Side-chain replacements in a minibinder against an Lrp/AsnC family regulator

The target was a transcriptional regulator of the Lrp/AsnC family, or possibly one domain of it. Its modelled binding site spanned a helical surface and the neighbouring strands.

Target sequence: MADEITEFEAKLLKWLVKSDFHIQPWSTKDAAKAFKVSEDEVYDAVAALTKKAPEQIQIFYKDGNVHIAADK

Starting binder, 91 residues: RKYPPFSAASFLSFMKPLEPELEKTFEKALGPKELALAIRYKRIAESNFAKLEAEINKLKSGETDDIQPAVIYMLLANDAINEIKEIIAND

The predicted pose of the binder on its target:
């Protein structure tokens, strides 16, 4: 069984699904501001989602920028 | 899925172009505070790129199957580069 995602990780994933970071460059600061959390909490949550929900989140590089795409 | 969860080839391409971008930042005339800050972010980016490369090599060789450290190093390096870009844009 995969490790359970936390409440914040679930909210972040949902937010990513609605975002356009697959088109726009990733912004750790924008995510931290949106959830009123530290940037470290965002780093940890994104990293955990790539392990816990690898079929629902993708991080990729395009045109000199990191992008994050999410799918339900 | 259109995008794999992690693409070592794409990321290695990302790392190489960023070295010249950092050098262009230092070639521009910056004030003393802005220059010191840009140098600090450059060191942060370089450190995290080196750690990321090491983690990617472990993943390729099968030494680990845990992508979390690589993701964190990648995001830290990317954020440091964006700080340098902001310094240039504001100067």
């Amino acid at each position: 069984m995969a490790d359970e995602i936390t409440e914040f990780e679930a909210k972040l994933l949902k937010w990513l699904v609605k975002s356009d970071f697959h088109i726009q460059p990733w912004s750790t600061k924008d995510a931290a501001k949106a959830f009123k959390v530290s940037e470290d909490e965002v780093y940890d949550a994104v990293a955990a989602l790539t392990k816990k929900a690898p079929e629902q989140i993708q991080i990729f590089y395009k045109d000199g920028n990191v992008h994050i795409a999410a799918d339900k | 899925r259109k995008y794999p969860p992690f693409s070592a080839a794409s990321f290695l391409s990302f790392m190489k172009p960023l070295e010249p971008e950092l050098e262009k930042t230092f070639e521009k005339a910056l004030g003393p505070k802005e220059l010191a800050l840009a140098i600090r972010y450059k060191r942060i980016a370089e450190s995290n790129f080196a750690k990321l490369e090491a983690e990617i090599n472990k993943l390729k060789s099968g030494e680990t199957d845990d992508i979390q450290p690589a993701v964190i190093y990648m995001l830290l390096a990317n954020d440091a580069i964006n700080e340098i870009k902001e310094i240039i844009a504001n100067d």

In the starting complex, the binder's third helix lay across target Tyr43, Val46, Ala47 and Thr50, while its N-terminal loop and first helix met the target strand from Gln58 to Tyr61. All structures, and the effect of every replacement, were computationally predicted rather than measured. Each candidate was made from the running best and compared with it.

1. With Asp79 changed to Asn in the binder's third helix, the candidate greatly underperformed the starting design in silico. Asp79 had hydrogen-bonded to target Thr28 and Tyr43, despite the like charge of target Glu39 nearby. The Asn variant could not be placed reliably on the target, suggesting that the carboxylate's bonds mattered more than any repulsion.

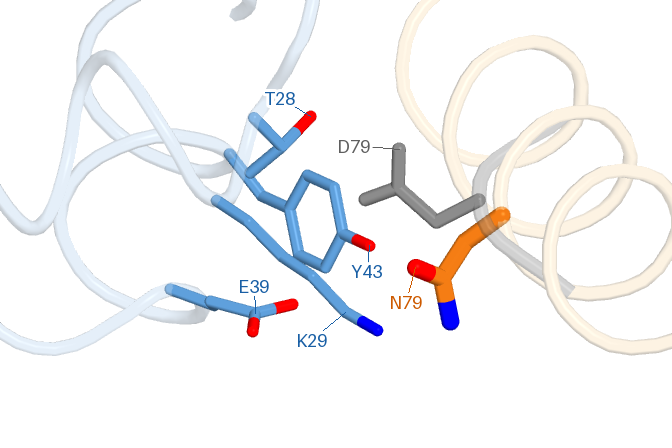
Binder Asp79 to Asn near target Thr28, Lys29, Glu39 and Tyr43, with the old side chain gray, the new one orange and target residues blue. In every panel, a dashed line is a polar contact in that particular model; a bond that most other predictions lack is treated as absent in the text.

2. Phe6 to Leu, in the binder's N-terminal loop, was predicted to boost binding. Phe6 had only grazed target Ile59, whereas Leu6 settled against target Thr50, perhaps because a smaller, branched hydrophobe fitted better. Binder Lys2 gained a salt bridge to target Glu55, and binder Pro17 and Leu18 reached target Tyr61, although binder Arg1 lost contacts with target Glu55 and Gln58. Leu6 was carried forward.

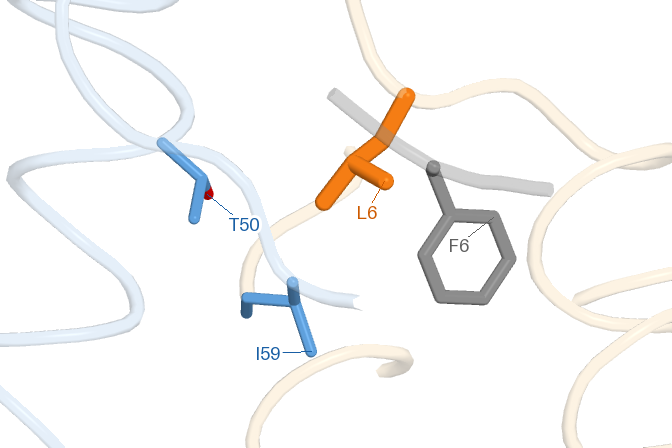
Binder Phe6 to Leu, with target Thr50 and Ile59.

3. The candidate carrying Pro17 to Tyr, in the first helix, underperformed in silico. Tyr17 kept the proline's contact with target Tyr61 and added target Gly64, but binder Lys2, Leu6 and Leu18 lost their recently gained interactions. The large ring may have shifted the binder at their expense.

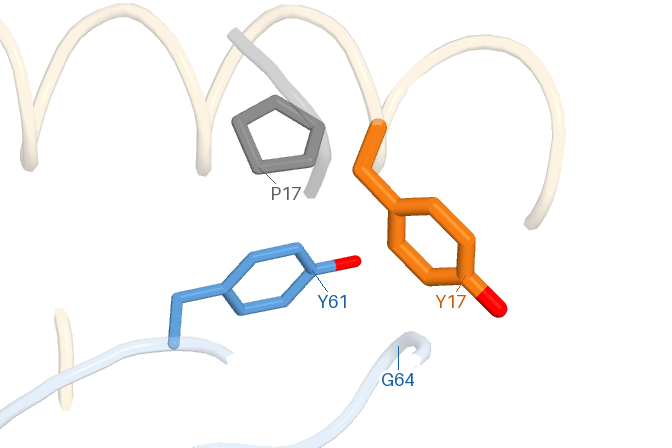
Binder Pro17 to Tyr, with target Tyr61 and Gly64.

4. Asp79 to Glu was predicted to diminish binding sharply, and no dependable complex emerged. Glu preserved the charge but added a methylene. Together with the Asn result, this suggested that bonding to target Thr28 and Tyr43 needed both the charge and the short reach of Asp.

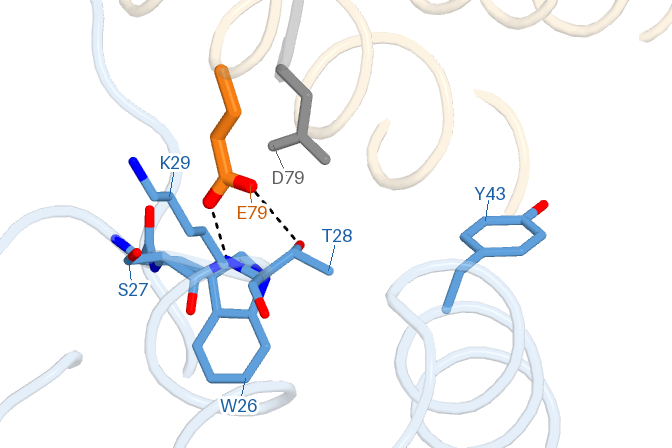
Binder Asp79 to Glu, with target Trp26, Thr28, Lys29 and Tyr43.

5. Changing Glu21 to Ser in the first helix diminished predicted binding. Glu21 had brushed target Tyr61 and Gly64, while Ser21 made no lasting contact, and binder Lys85 gained a hydrogen bond to target Asn65. These small differences did not clearly explain the result.

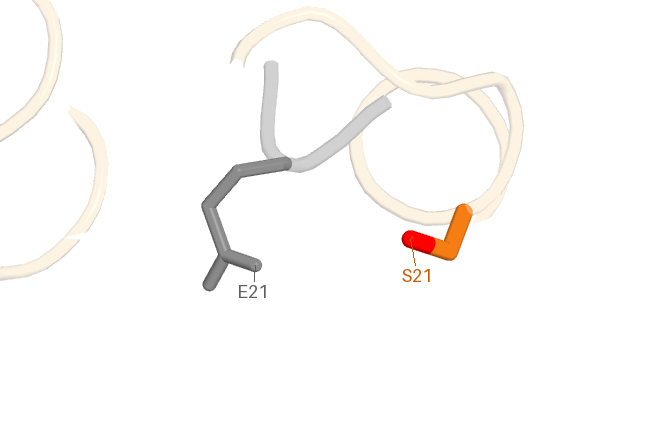
Binder Glu21 to Ser, with the old binder overlaid on the new pose.

6. Tyr3 to His, in the N-terminal loop, underperformed by a wide margin in silico. Tyr3 had rested on target Gln56, Ile57, Gln58, Ala69 and Ala70, and His3 held none of them steadily. The binder also lost its Lys2 salt bridge and the contacts of Pro17 and Leu18 with target Tyr61. The smaller, more polar ring probably anchored the loop poorly.

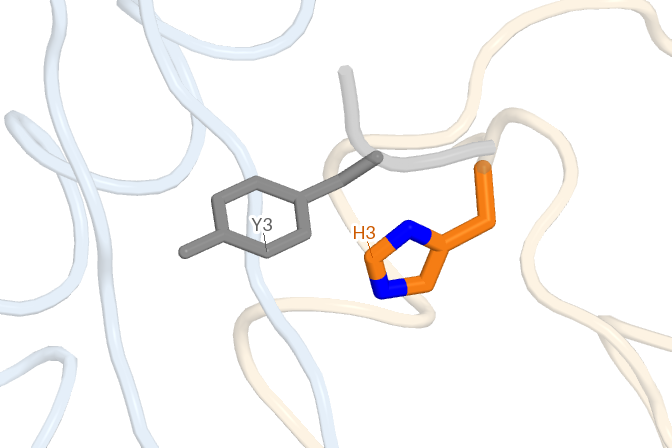
Binder Tyr3 to His, with the old binder overlaid on the new pose.

7. Gln68 to Leu and Leu75 to Ile, made together in the third helix, were predicted to diminish binding greatly. Gln68 had lain against target Ala47 and Lys51, and Leu75 against target Tyr43 and Val46. The new binder's placement was uncertain. Either the loss of a polar amide or β-branching within the helix could have been responsible.

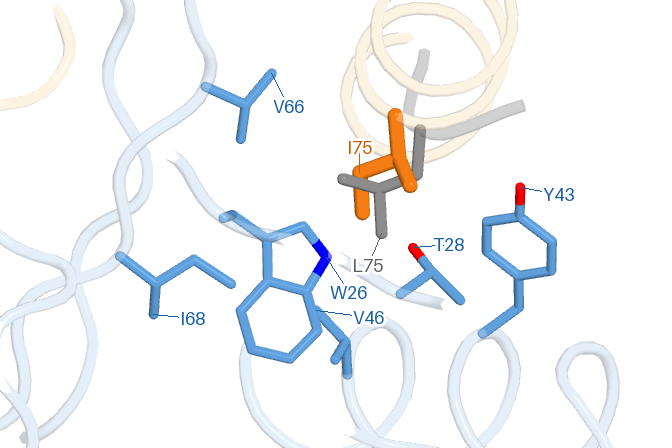
Binder Leu75 to Ile, with target Trp26, Tyr43, Val46 and Val66.

8. With Phe14 changed to Tyr in the first helix, the binder underperformed in silico. Phe14 had contacted target Ile59 and Phe60, whereas Tyr14 lay against target Gly64 and hydrogen-bonded to its backbone. The new bond apparently did not repay the lost hydrophobic packing.

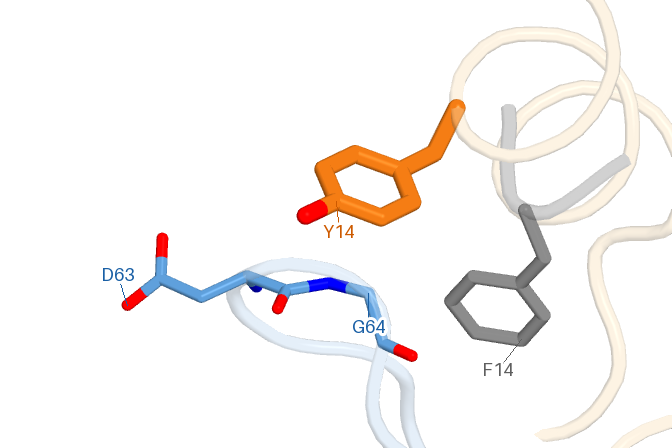
Binder Phe14 to Tyr near target Asp63 and Gly64, with the old binder overlaid on the new pose.

9. Pairing Ile67 to Val with Leu75 to Phe, both in the third helix, severely diminished predicted binding. Ile67 had touched target Thr50, and Leu75 target Tyr43 and Val46, but the variant had no well-defined binding mode. Both candidates altering Leu75 had thus fared badly, hinting at a tight shape requirement, though neither isolated that position.

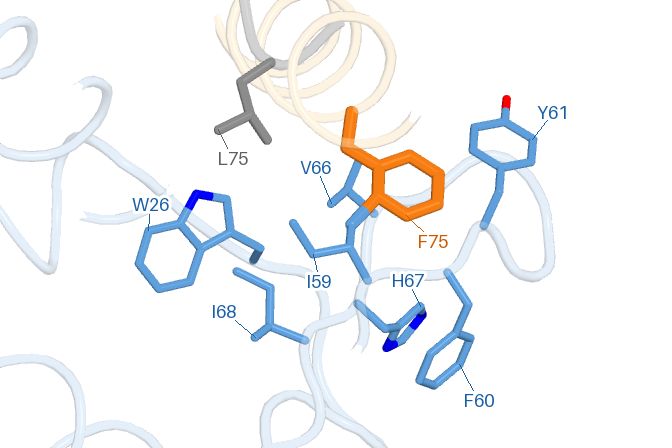
Binder Leu75 to Phe, with target Trp26, Ile59, Tyr61 and Val66.

10. A candidate combining Leu18 to Ile in the first helix with Val71 to Phe in the third greatly underperformed in silico. Leu18 had met target Tyr61 and Val66, and Val71 had nestled among target Ala47, Thr50 and Ile59. No trustworthy arrangement was found afterwards. Crowding by the phenyl ring was plausible, but the two effects could not be separated.

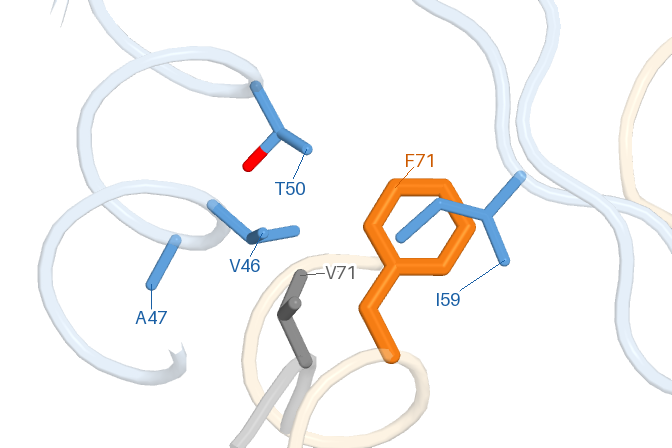
Binder Val71 to Phe, with target Val46, Ala47, Thr50 and Ile59.

11. Leu6 to Lys was predicted to diminish binding steeply. Lys6 gave up the leucine's contact with target Thr50 and found no stable partner, and binder Lys2, Leu18 and Ile72 also lost interactions. Like the comparison with Phe, this pointed to a preference for a compact hydrophobe at this loop position.

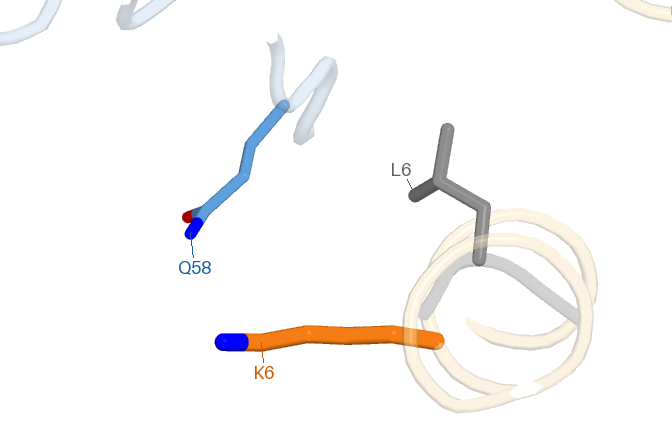
Binder Leu6 to Lys near target Gln58, with the old binder overlaid on the new pose.

12. Leu76 to Lys, in the third helix, outperformed the running best in silico. Both side chains leaned on target Tyr43. Binder Asn78 gained a hydrogen bond to the backbone of target Val66, binder Asn82 gained one to target Asn65, and binder Glu21 closed on target Gly64. A positive charge may have suited nearby target Asp40, although no salt bridge was seen. Lys76 was retained.

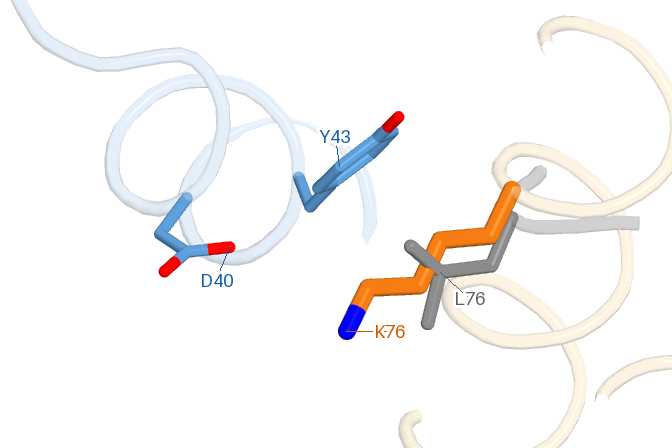
Binder Leu76 to Lys, with target Asp40 and Tyr43.

13. Arg1 to Ser at the N-terminus and Phe14 to Met in the first helix together boosted predicted binding. Ser1, like Arg1, only skimmed target Glu55 and Asp71. Met14 kept target Ile59 and Phe60 and added Tyr61, possibly through its flexibility. Binder Leu6 gained target Gln58, while binder Met74 lost target Ile59. Neither replacement could be credited alone, and both were carried forward.

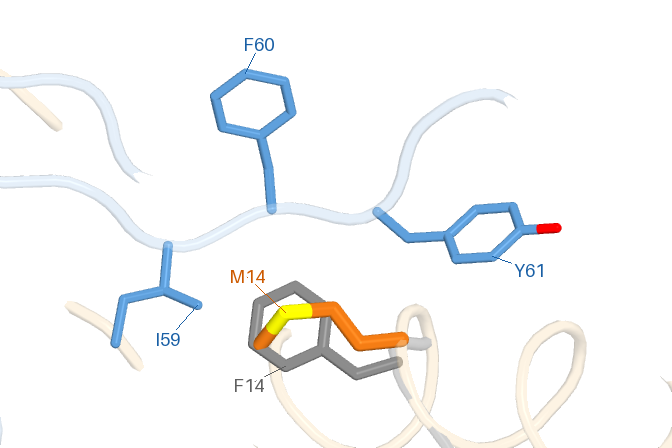
Binder Phe14 to Met, with target Ile59, Phe60 and Tyr61.

14. The Tyr3 to Leu candidate underperformed in silico. Leu3 held target Ile57, Gln58 and Ala69 but no longer reached Gln56, Ala70 or Asp71, and contacts elsewhere were both gained and lost. Leucine seemed to cover only part of the patch spanned by tyrosine.

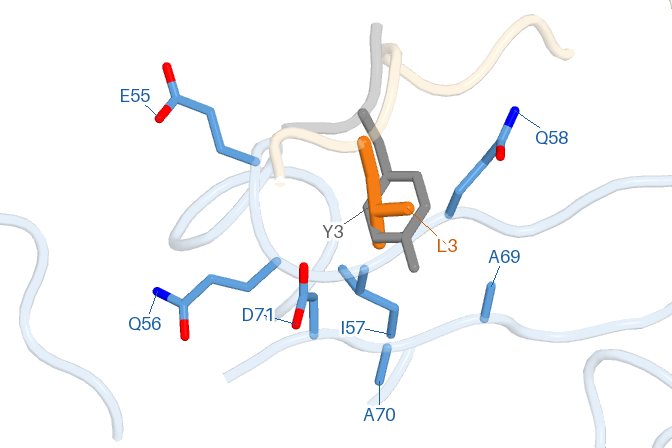
Binder Tyr3 to Leu, with target Glu55 through Gln58 and Ala69 through Asp71.

15. Pro32 to Val, in a binder loop outside the interface, was predicted to boost binding. Neither residue engaged the target consistently. Binder Leu6 and Met74 gained target Ile59, and binder Tyr3 gained target Glu55, while binder Leu6 left target Gln58 and binder Val71 left target Val46. The effect was presumably indirect, and its cause was unclear. Val32 was kept.

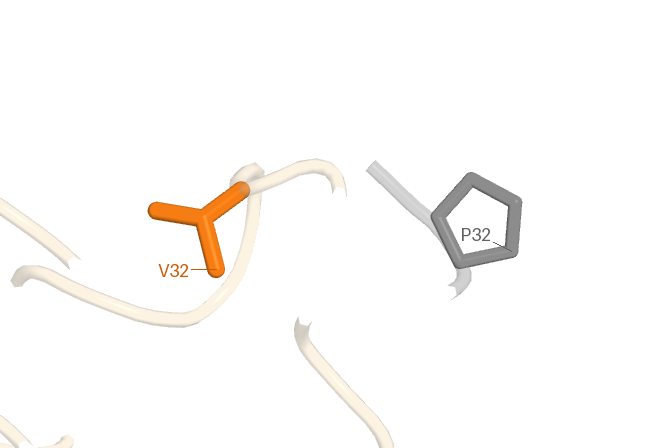
Binder Pro32 to Val, with the old binder overlaid on the new pose.

16. Lys85 to Gln, late in the third helix, left predicted binding about unchanged. Lys85 had hydrogen-bonded to the backbone of target Gly64, whereas Gln85 only brushed target Asn65. A new bond from binder Asn82 to the backbone of target Trp26 may have compensated. The running best kept Lys85.

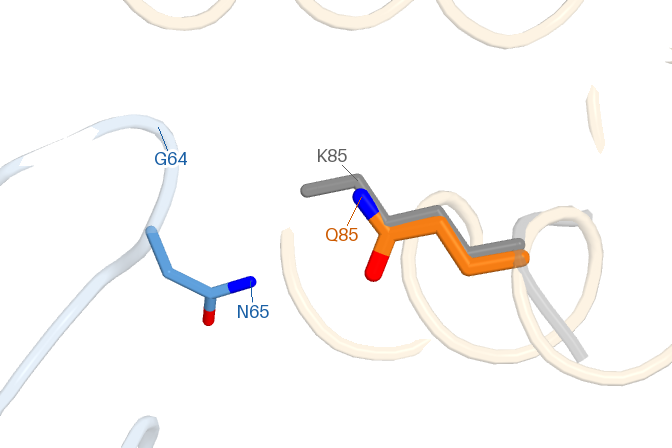
Binder Lys85 to Gln, with target Gly64 and Asn65.

Candidate 15 was the best overall and far outperformed the starting design in silico, with a confidently predicted interface. It differed from the start by Ser1, Leu6, Met14, Val32 and Lys76.

Final binder: SKYPPLSAASFLSMMKPLEPELEKTFEKALGVKELALAIRYKRIAESNFAKLEAEINKLKSGETDDIQPAVIYMLKANDAINEIKEIIAND

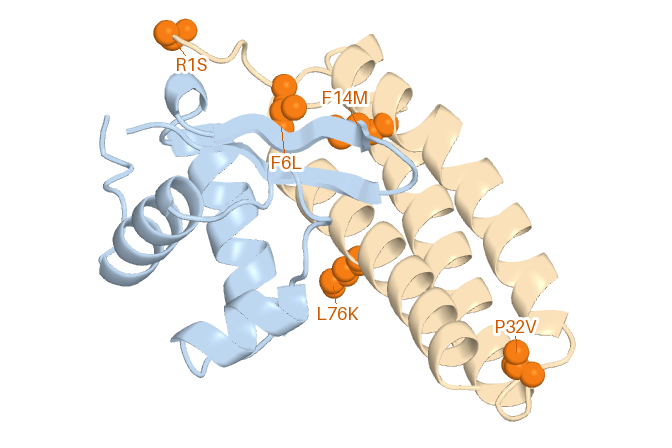
The final complex, with the target pale blue, the binder pale orange and side chains that differ from the start as orange spheres.

Against this target, the predictions favored a binder helix presenting Asp79 to target Thr28 and Tyr43, alongside nonaromatic hydrophobes (Ile67, Val71, Ile72, Met74 and Leu75) covering the target helix from Tyr43 to Thr50 and strand residues Ile59 and Val66. Polar binder residues bordered this core, with Lys preferred to Leu at 76, Asn78 and Asn82 forming hydrogen bonds, and Glu83 pairing with target Lys29. Position 85 accepted Lys or Gln.

Elsewhere on the binder, the predictions favored the broad ring of Tyr3, a compact hydrophobe at 6, and a nonpolar side chain at 14 against target Ile59 and Phe60, together with Pro17, Glu21 and Val32. They argued against changing the charge or length of Asp79, shrinking Tyr3 or Glu21, placing Lys at 6, or introducing Tyr at 14 or 17. Reshaping Val71 or Leu75 also appeared unfavorable, although that evidence came only from paired replacements.